A helix-borne tryptophan, flanked by arginines, was the most distinctive residue of the site on the target, a bacterial CdiA-CT RNase A domain-containing protein. The binder was a nanobody, numbered sequentially along its chain. All structures and binding outcomes came from computational prediction, not measurement.

Target sequence, possibly a single domain: MLTRSATYPDRETAQWATQAVVSQNEQLVHRWLTRADRERLTIEAHWPSRAEPVGQVLPQATMLAGHPPVDVRAARVVLKRAPDSALGFTVHATFPILP

Starting nanobody: QVQLQESGGGLVAAGGSLRLSCAASGNVDDLSSLGWYRQAPGKERELVASIYITGYLVYADSVKGRFTISRDNAKNTVYLAMASLKPEDTAVYYCAARDAYDDSDDYGYDRAPDYWGQGTQVTVSS

Predicted structure:
């Protein structure tokens, strides 16, 4: 099994990226919330022109070659249904990604 | 419950052009991205270009400036315009799509596409 890591640099960047992914996929989220099936929704967003990276990723091949983590400007968010919450979902996972 | 059908492959001389098409049908509103992969003989399948529902475009470095991905939302069709073709571009080209409603526990950076077409051969002669 490949070992990989993905990290945001701080809580503020994690919050910004997570909110941005959800907002940029609002129509998908809205359609998903109106369905009765599919427990999870996986969504992504990319900011190639952002001045600062949103996080770092360490692919197994990069790790095995002895190279440092890669700066990235994209993130993935996994939502899970939460019918008792105000939004109807919770953030199950959030992490930076290679595009 | 998405079906992908490629067309437009063939034999072309180096320096030439081709345009691939991929028609998507079924639950196409469930897709978060749609794009193209290729596999040359003896090589691993690699991303060529993809278009995300957010409007973001991705290209492999080897094709930047030569290939253009585009989408016709009314026809649920994605296109790959290939120009300045090289013998190294010879491969089977696959249309591929990612389902936004993936229930898998694998949410690492290398999540594979959920749907694949059967592929179309592109052969670039020297």
């Amino acid at each position: 099994m490949l070992t990989r890591s993905a990290t945001y640099p701080d809580r503020e960047t994690a919050q910004w990226a997570t909110q941005a992914v959800v907002s940029q996929n609002e129509q998908l989220v809205h359609r998903w919330l109106t369905r009765a099936d599919r427990e999870r929704l996986t969504i992504e967003a990319h900011w190639p022109s952002r001045a600062e990276p949103v996080g770092q990723v360490l692919p197994q091949a990069t790790m095995l070659a002895g190279h440092p983590p890669v700066d990235v400007r994209a993130a993935r968010v996994v939502l899970k249904r939460a019918p008792d919450s105000a939004l109807g979902f919770t953030v199950h996972a959030t992490f930076p990604i290679l595009p | 419950q998405v079906q992908l059908q490629e067309s437009g492959g063939g034999l072309v001389a180096a320096g030439g052009s081709l345009r691939l098409s991929c028609a998507a049908s079924g639950n196409v509103d469930d897709l978060s991205s749609l794009g193209w992969y290729r596999q040359a003989p003896g090589k691993e399948r690699e991303l060529v270009a993809s278009i995300y529902i957010t409007g973001y475009l991705v290209y492999a470095d080897s094709v930047k400036g030569r290939f253009t991905i585009s989408r016709d939302n009314a026809k649920n069709t994605v296109y790959l315009a290939m120009a300045s073709l090289k013998p190294e571009d010879t491969a089977v080209y696959y249309c591929a799509a990612r389902d936004a409603y993936d229930d898998s526990d694998d949410y690492g950076y290398d999540r594979a596409p959920d749907y694949w077409g059967q592929g179309t051969q592109v052969t670039v002669s020297s």

## Candidate 1

Nanobody tyrosine 52, which lay against target His46, was mutated to proline. The variant's predicted binding underperformed the running best. Proline made no stable contact, and new hydrogen bonds from nanobody Thr54 apparently could not replace the ring's packing.

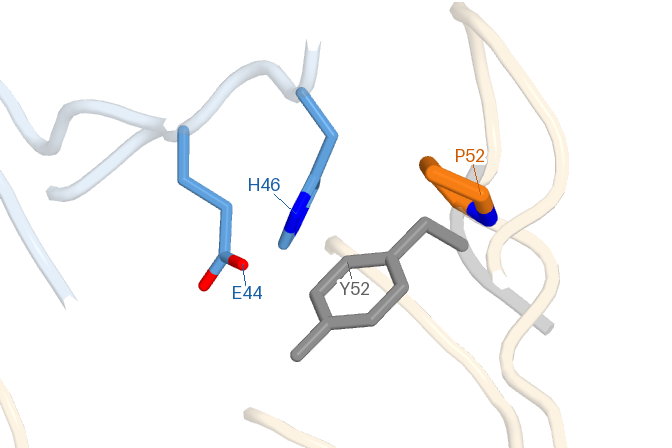
Tyrosine 52 (gray, old) to proline (orange, new), with target Glu44 and His46 (blue). Only one of the repeated predictions is pictured each time, with dashes for its possible hydrogen bonds; a bond that most other predictions lack is treated as absent in the text.

## Candidate 2

Serine 32 of CDR1, which grazed target Leu28, became tyrosine. This produced a loss in predicted binding. The ring reached target Asn25, Leu28, Ile43 and Glu44, but nanobody Ile53 lost Leu28, suggesting crowding.

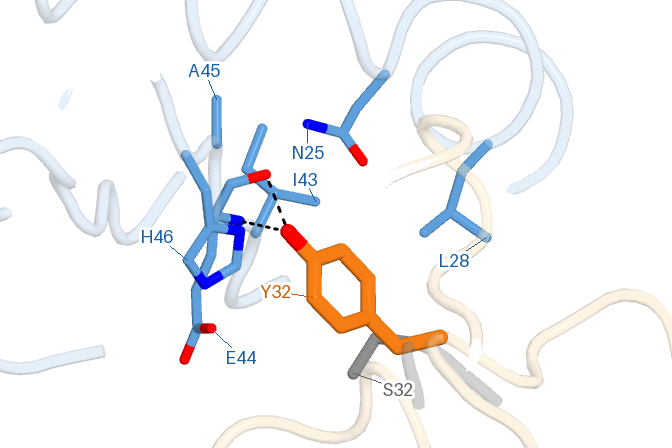
Serine 32 to tyrosine, with target Asn25, Leu28 and Glu44.

## Candidate 3

This candidate combined tyrosine 56 to arginine, arginine 98 to isoleucine and tyrosine 107 to glycine. Tyr56 had contacted target His46 and Pro48, Arg98 had sat near target Arg76, and Tyr107 had covered target Val78, Ala93 and Phe95. Predicted binding worsened sharply. The complex could not be modelled reliably, and no single mutation could be blamed.

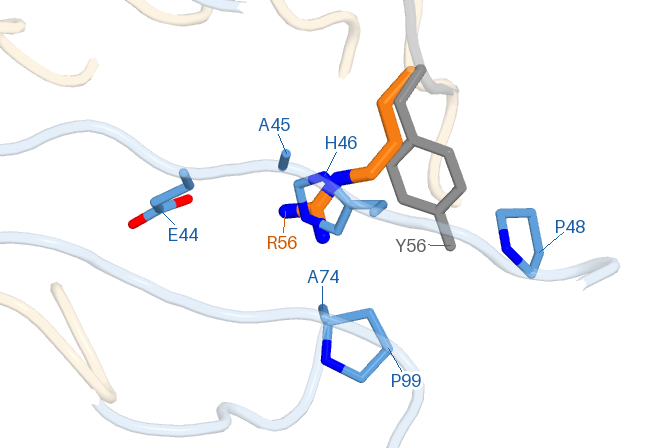
Tyrosine 56 to arginine, overlaid on the earlier pose, with target His46 and Pro48.

## Candidate 4

Serine 32, at the edge of target Leu28, became glycine. The target was predicted to find this a looser partner. No dependable pose emerged, though glycine may have made the loop too flexible.

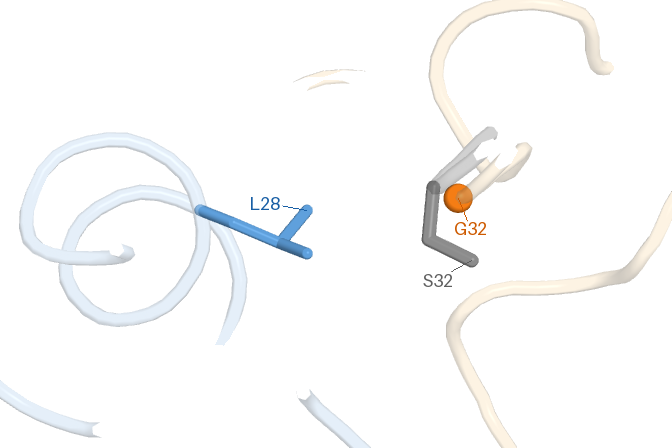
Serine 32 to glycine, with target Leu28.

## Candidate 5

The mutations were valine 58 to asparagine, tyrosine 101 to phenylalanine and tyrosine 109 to glutamate. Val58 had no stable contact, Tyr101 lay against target Trp32, Arg35, Arg38 and Leu41, and Tyr109 brushed target Arg4 and Arg76. Once these were made, the predicted interaction was greatly strengthened, and all were carried forward.

Phe101 added target Leu28, Arg31 and a backbone hydrogen bond to Arg38. Asn58 grazed target Pro99, and the Glu109 backbone bonded to target Arg76. This candidate alone could not apportion the credit.

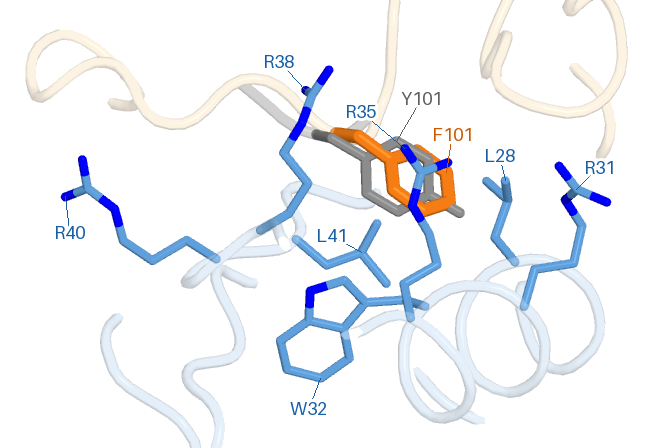
Tyrosine 101 to phenylalanine, with target Trp32, Arg35, Arg38 and Leu41.

## Candidate 6

Aspartate 103, which contacted target Arg38 and hydrogen-bonded to the Glu39 and Arg40 backbone, became glutamate. Next to the running best, the variant was predicted to bind worse. The Arg40 bond disappeared, probably because the longer side chain misplaced the carboxylate.

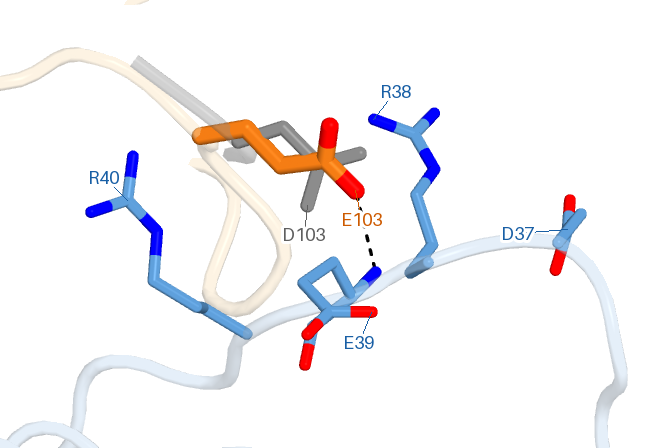
Aspartate 103 to glutamate, with target Arg38, Glu39 and Arg40.

## Candidate 7

Isoleucine 53, resting on target Leu28, became valine. The variant's predicted binding outperformed the running best, and valine was retained. It only skimmed target Asn25 and Leu28, and nanobody Phe101 lost Leu28, so the contacts did not explain the gain.

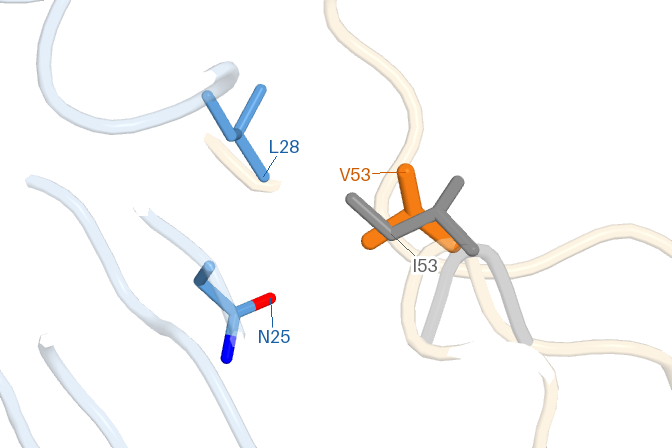
Isoleucine 53 to valine, with target Asn25 and Leu28.

## Candidate 8

Aspartate 29, which leaned on target Arg31, became asparagine. This produced essentially no net change in predicted binding and was not adopted. Asparagine kept the contact and added a backbone hydrogen bond, suggesting that the charge was dispensable.

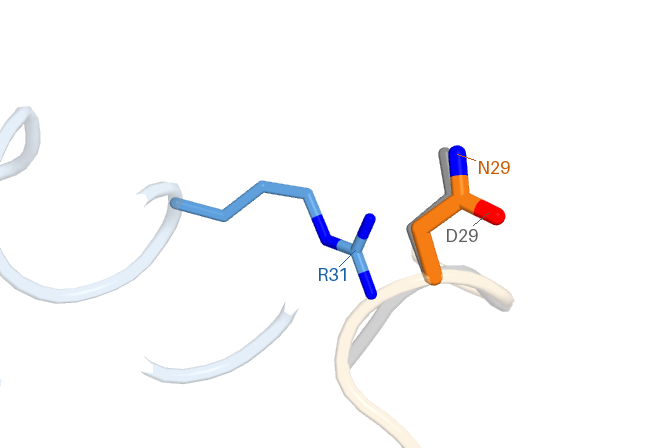
Aspartate 29 to asparagine, with target Arg31.

## Candidate 9

Tyrosine 56, spanning target His46 and Pro48, became serine. Predicted binding worsened markedly. Serine reached only His46, implying that the broad ring was needed to cover the proline too.

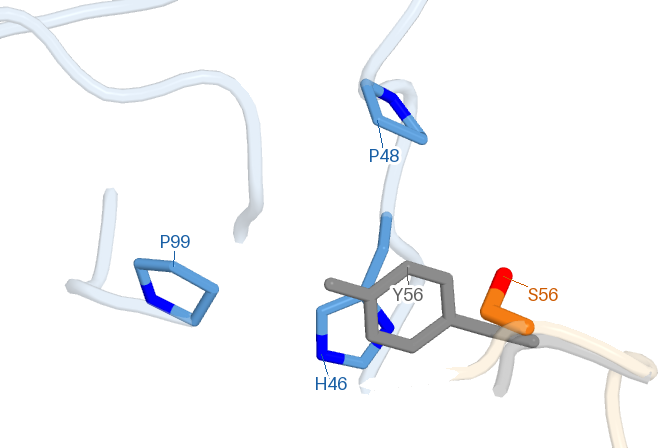
Tyrosine 56 to serine, with target His46 and Pro48.

## Candidate 10

Asparagine 58, lightly touching target Pro99, was returned to valine. The target was predicted to find this a looser partner. Valine made no lasting contact. Asparagine therefore appeared to contribute, perhaps because a polar group suited the target's chain end.

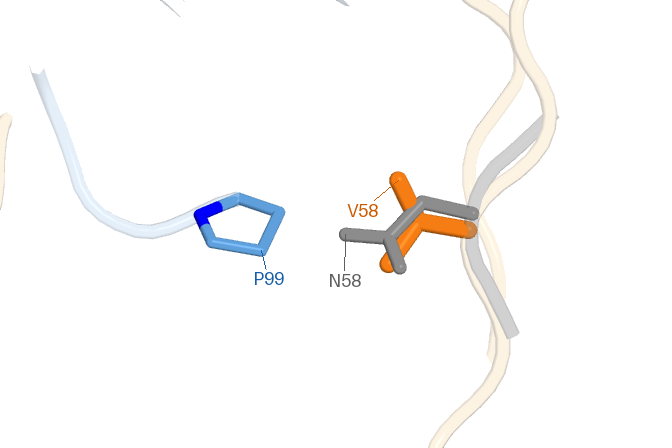
Asparagine 58 to valine, with target Pro99.

## Candidate 11

This candidate combined valine 53 to methionine, asparagine 58 to serine and aspartate 103 to tyrosine. On the target, Val53 had skimmed Asn25 and Leu28, Asn58 had grazed Pro99, and Asp103 had engaged Arg38 through Arg40. The predicted interaction was severely undermined.

The pose shifted, with Tyr103 on target Thr42, Met53 just reaching target Arg31 and Ser58 disengaged. Backbone hydrogen bonds to target Arg38 and Arg76 were lost, but the mutations' separate effects were unresolved.

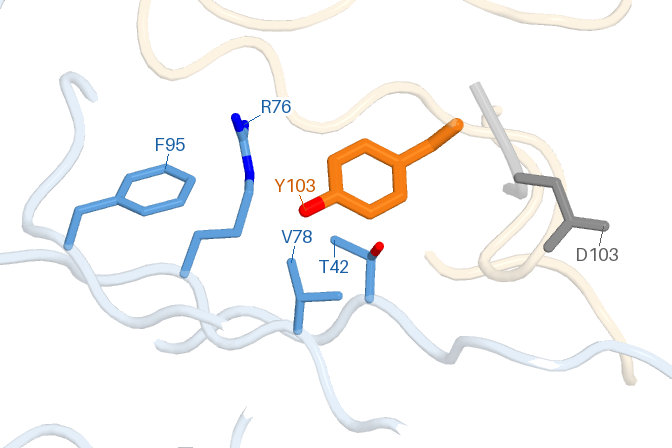
Aspartate 103 to tyrosine, with the old binder overlaid on the new pose and target Thr42, Arg76 and Phe95.

## Candidate 12

Alanine 100, which touched target Leu28 and paired backbones with Thr42, became methionine. Next to the running best, the variant was predicted to bind far worse. Methionine added target Arg31, Trp32 and Leu41, but nanobody Phe101 and Asp103 lost hydrogen bonds to target Arg38 and Arg40, respectively. The extra bulk probably displaced CDR3.

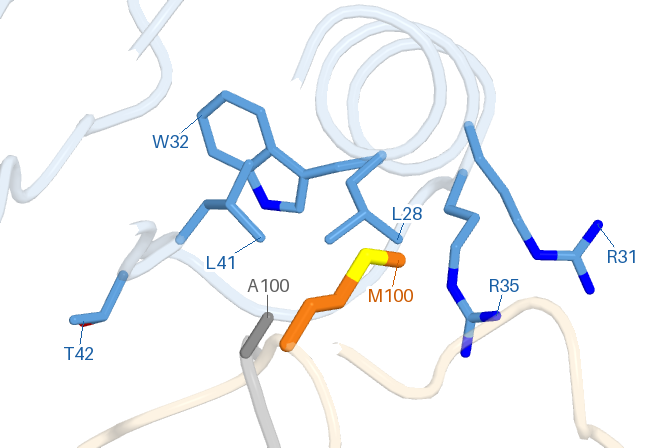
Alanine 100 to methionine, with target Leu28, Trp32, Leu41 and Thr42.

## Candidate 13

Valine 53, just within reach of target Asn25 and Leu28, became arginine. The variant's predicted binding underperformed the running best. Arginine lay on Leu28 but approached target Arg31, so both repulsion and size may have counted against it.

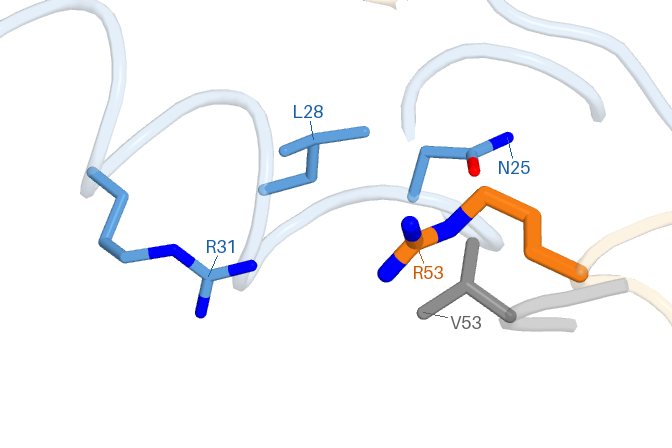
Valine 53 to arginine, with target Asn25, Leu28 and Arg31.

## Candidate 14

Glutamate 109, whose backbone hydrogen-bonded to target Arg76, was returned to tyrosine. This produced a gain in predicted binding and was carried forward. Tyrosine kept the bond and settled against target Thr3, Ala6 and Phe95, while nanobody Asp99 gained a salt bridge to target Arg38. This largely nonpolar patch seemingly preferred a ring, so glutamate had probably not driven the gain in candidate 5.

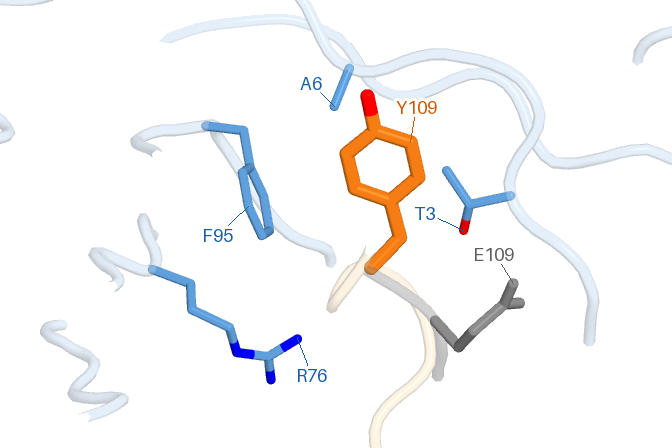
Glutamate 109 to tyrosine, with target Thr3, Ala6, Arg76 and Phe95.

## Candidate 15

Aspartate 30, salt-bridged to target Arg31 and Arg35, became glutamine. Predicted binding roughly held, and the running best stood. Glutamine hydrogen-bonded to Arg35, while nanobody Asp29 took over that salt bridge, plausibly compensating.

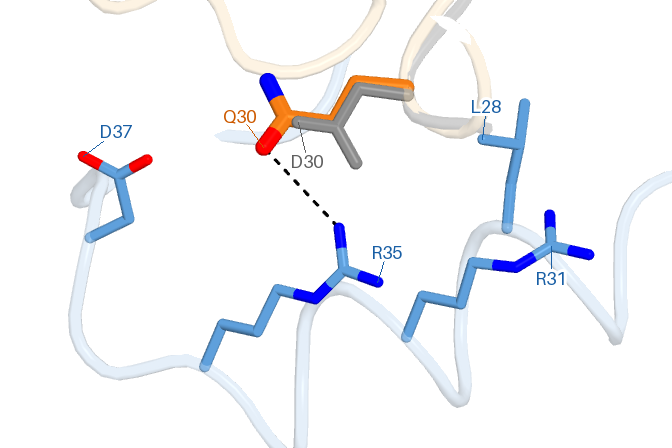
Aspartate 30 to glutamine, with target Arg31 and Arg35.

## Candidate 16

The mutations were tyrosine 52 to lysine, tyrosine 56 to lysine and aspartate 102 to tyrosine. On the target, Tyr52 had contacted Glu44 and His46, Tyr56 had covered His46 and Pro48, and Asp102 had bonded to Arg40 and Thr42. The target was predicted to find this a much looser partner.

Tyr102 kept the aspartate's contacts. Lys52 formed a salt bridge with target Glu44 but neared Arg76, and Lys56 moved to target Pro99. Losing both rings from His46 was a plausible cause, though it was not isolated.

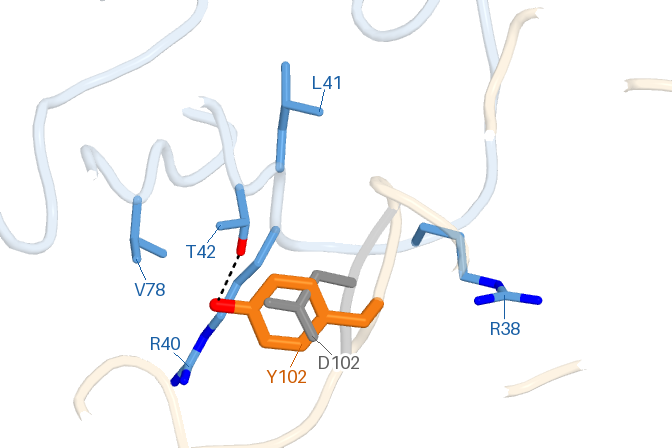
Aspartate 102 to tyrosine, with target Arg40 and Thr42.

## Candidate 17

Alanine 100, now against target Leu28 and Leu41 and still paired with Thr42, became asparagine. The predicted interaction was strongly undermined. Those contacts persisted, but the salt bridge from nanobody Asp99 to target Arg38 vanished. Like methionine, asparagine was probably too large, and it also placed a polar amide against leucines.

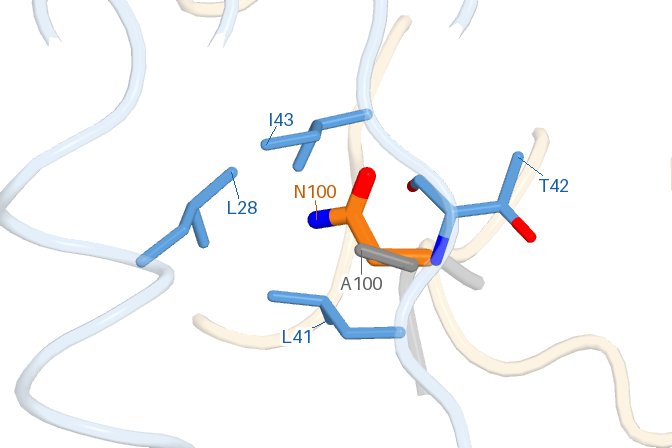
Alanine 100 to asparagine, with target Leu28, Leu41 and Thr42.

## Candidate 18

Phenylalanine 101, enclosed by target Arg31, Trp32, Arg35, Arg38 and Leu41, was returned to tyrosine. Next to the running best, the variant was predicted to bind far worse. Tyrosine hydrogen-bonded to Arg35 but lost Arg31, and nanobody Asp99 and Asp102 lost bonds to target Arg38 and Arg40, respectively. The hydroxyl apparently fitted poorly, pointing to phenylalanine as a major contributor in candidate 5.

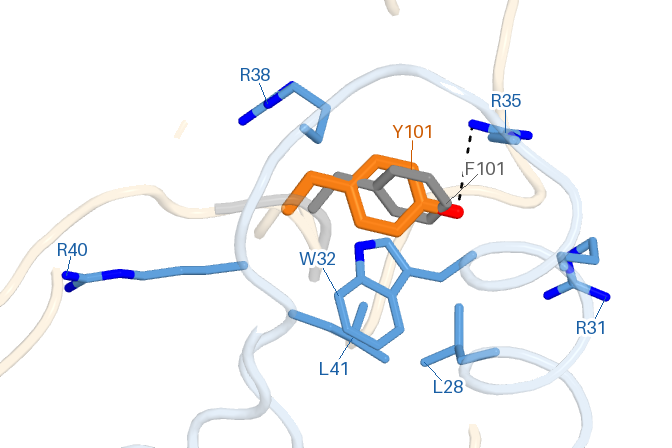
Phenylalanine 101 to tyrosine, with target Arg31, Trp32, Arg35 and Arg38.

## What the predictions favored

Candidate 14 was the best overall, with a confidently modelled interface and far better predicted binding than the start. Its net mutations were isoleucine 53 to valine, valine 58 to asparagine and tyrosine 101 to phenylalanine.

Final nanobody: QVQLQESGGGLVAAGGSLRLSCAASGNVDDLSSLGWYRQAPGKERELVASIYVTGYLNYADSVKGRFTISRDNAKNTVYLAMASLKPEDTAVYYCAARDAFDDSDDYGYDRAPDYWGQGTQVTVSS

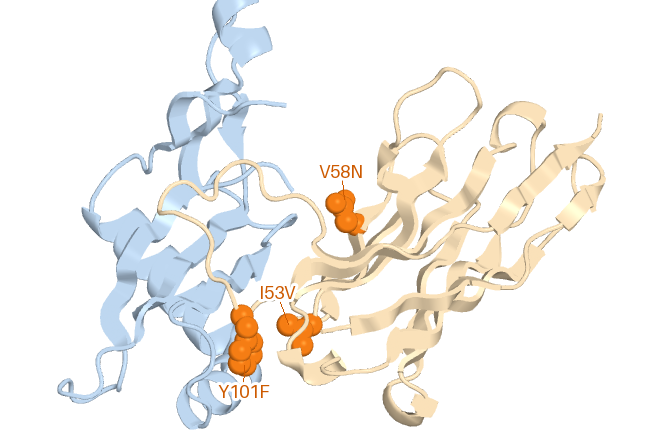
The final complex, with the target pale blue, the nanobody pale orange and side chains differing from the start as orange spheres.

The predictions favored a CDR3 that paired backbones with target Arg40 and Thr42, with a small alanine at 100 and a phenylalanine at 101 beside target Trp32. Nanobody aspartates 99, 103 and 106 complemented target Arg38 and Arg40, whereas the charge at either 29 or 30 appeared expendable. Tyrosines were preferred at nanobody positions 52 and 56, over target His46, and at 109, against target Phe95. Serine suited nanobody position 32, valine 53 and asparagine 58.

The changes to avoid were extra bulk at nanobody positions 32, 53, 100 and 103, glycine at 32, a hydroxyl on the ring at 101, positive charge near target Arg31, and loss of the CDR2 rings. Added contacts did not reliably improve predicted binding, particularly when existing CDR3 bonds were lost.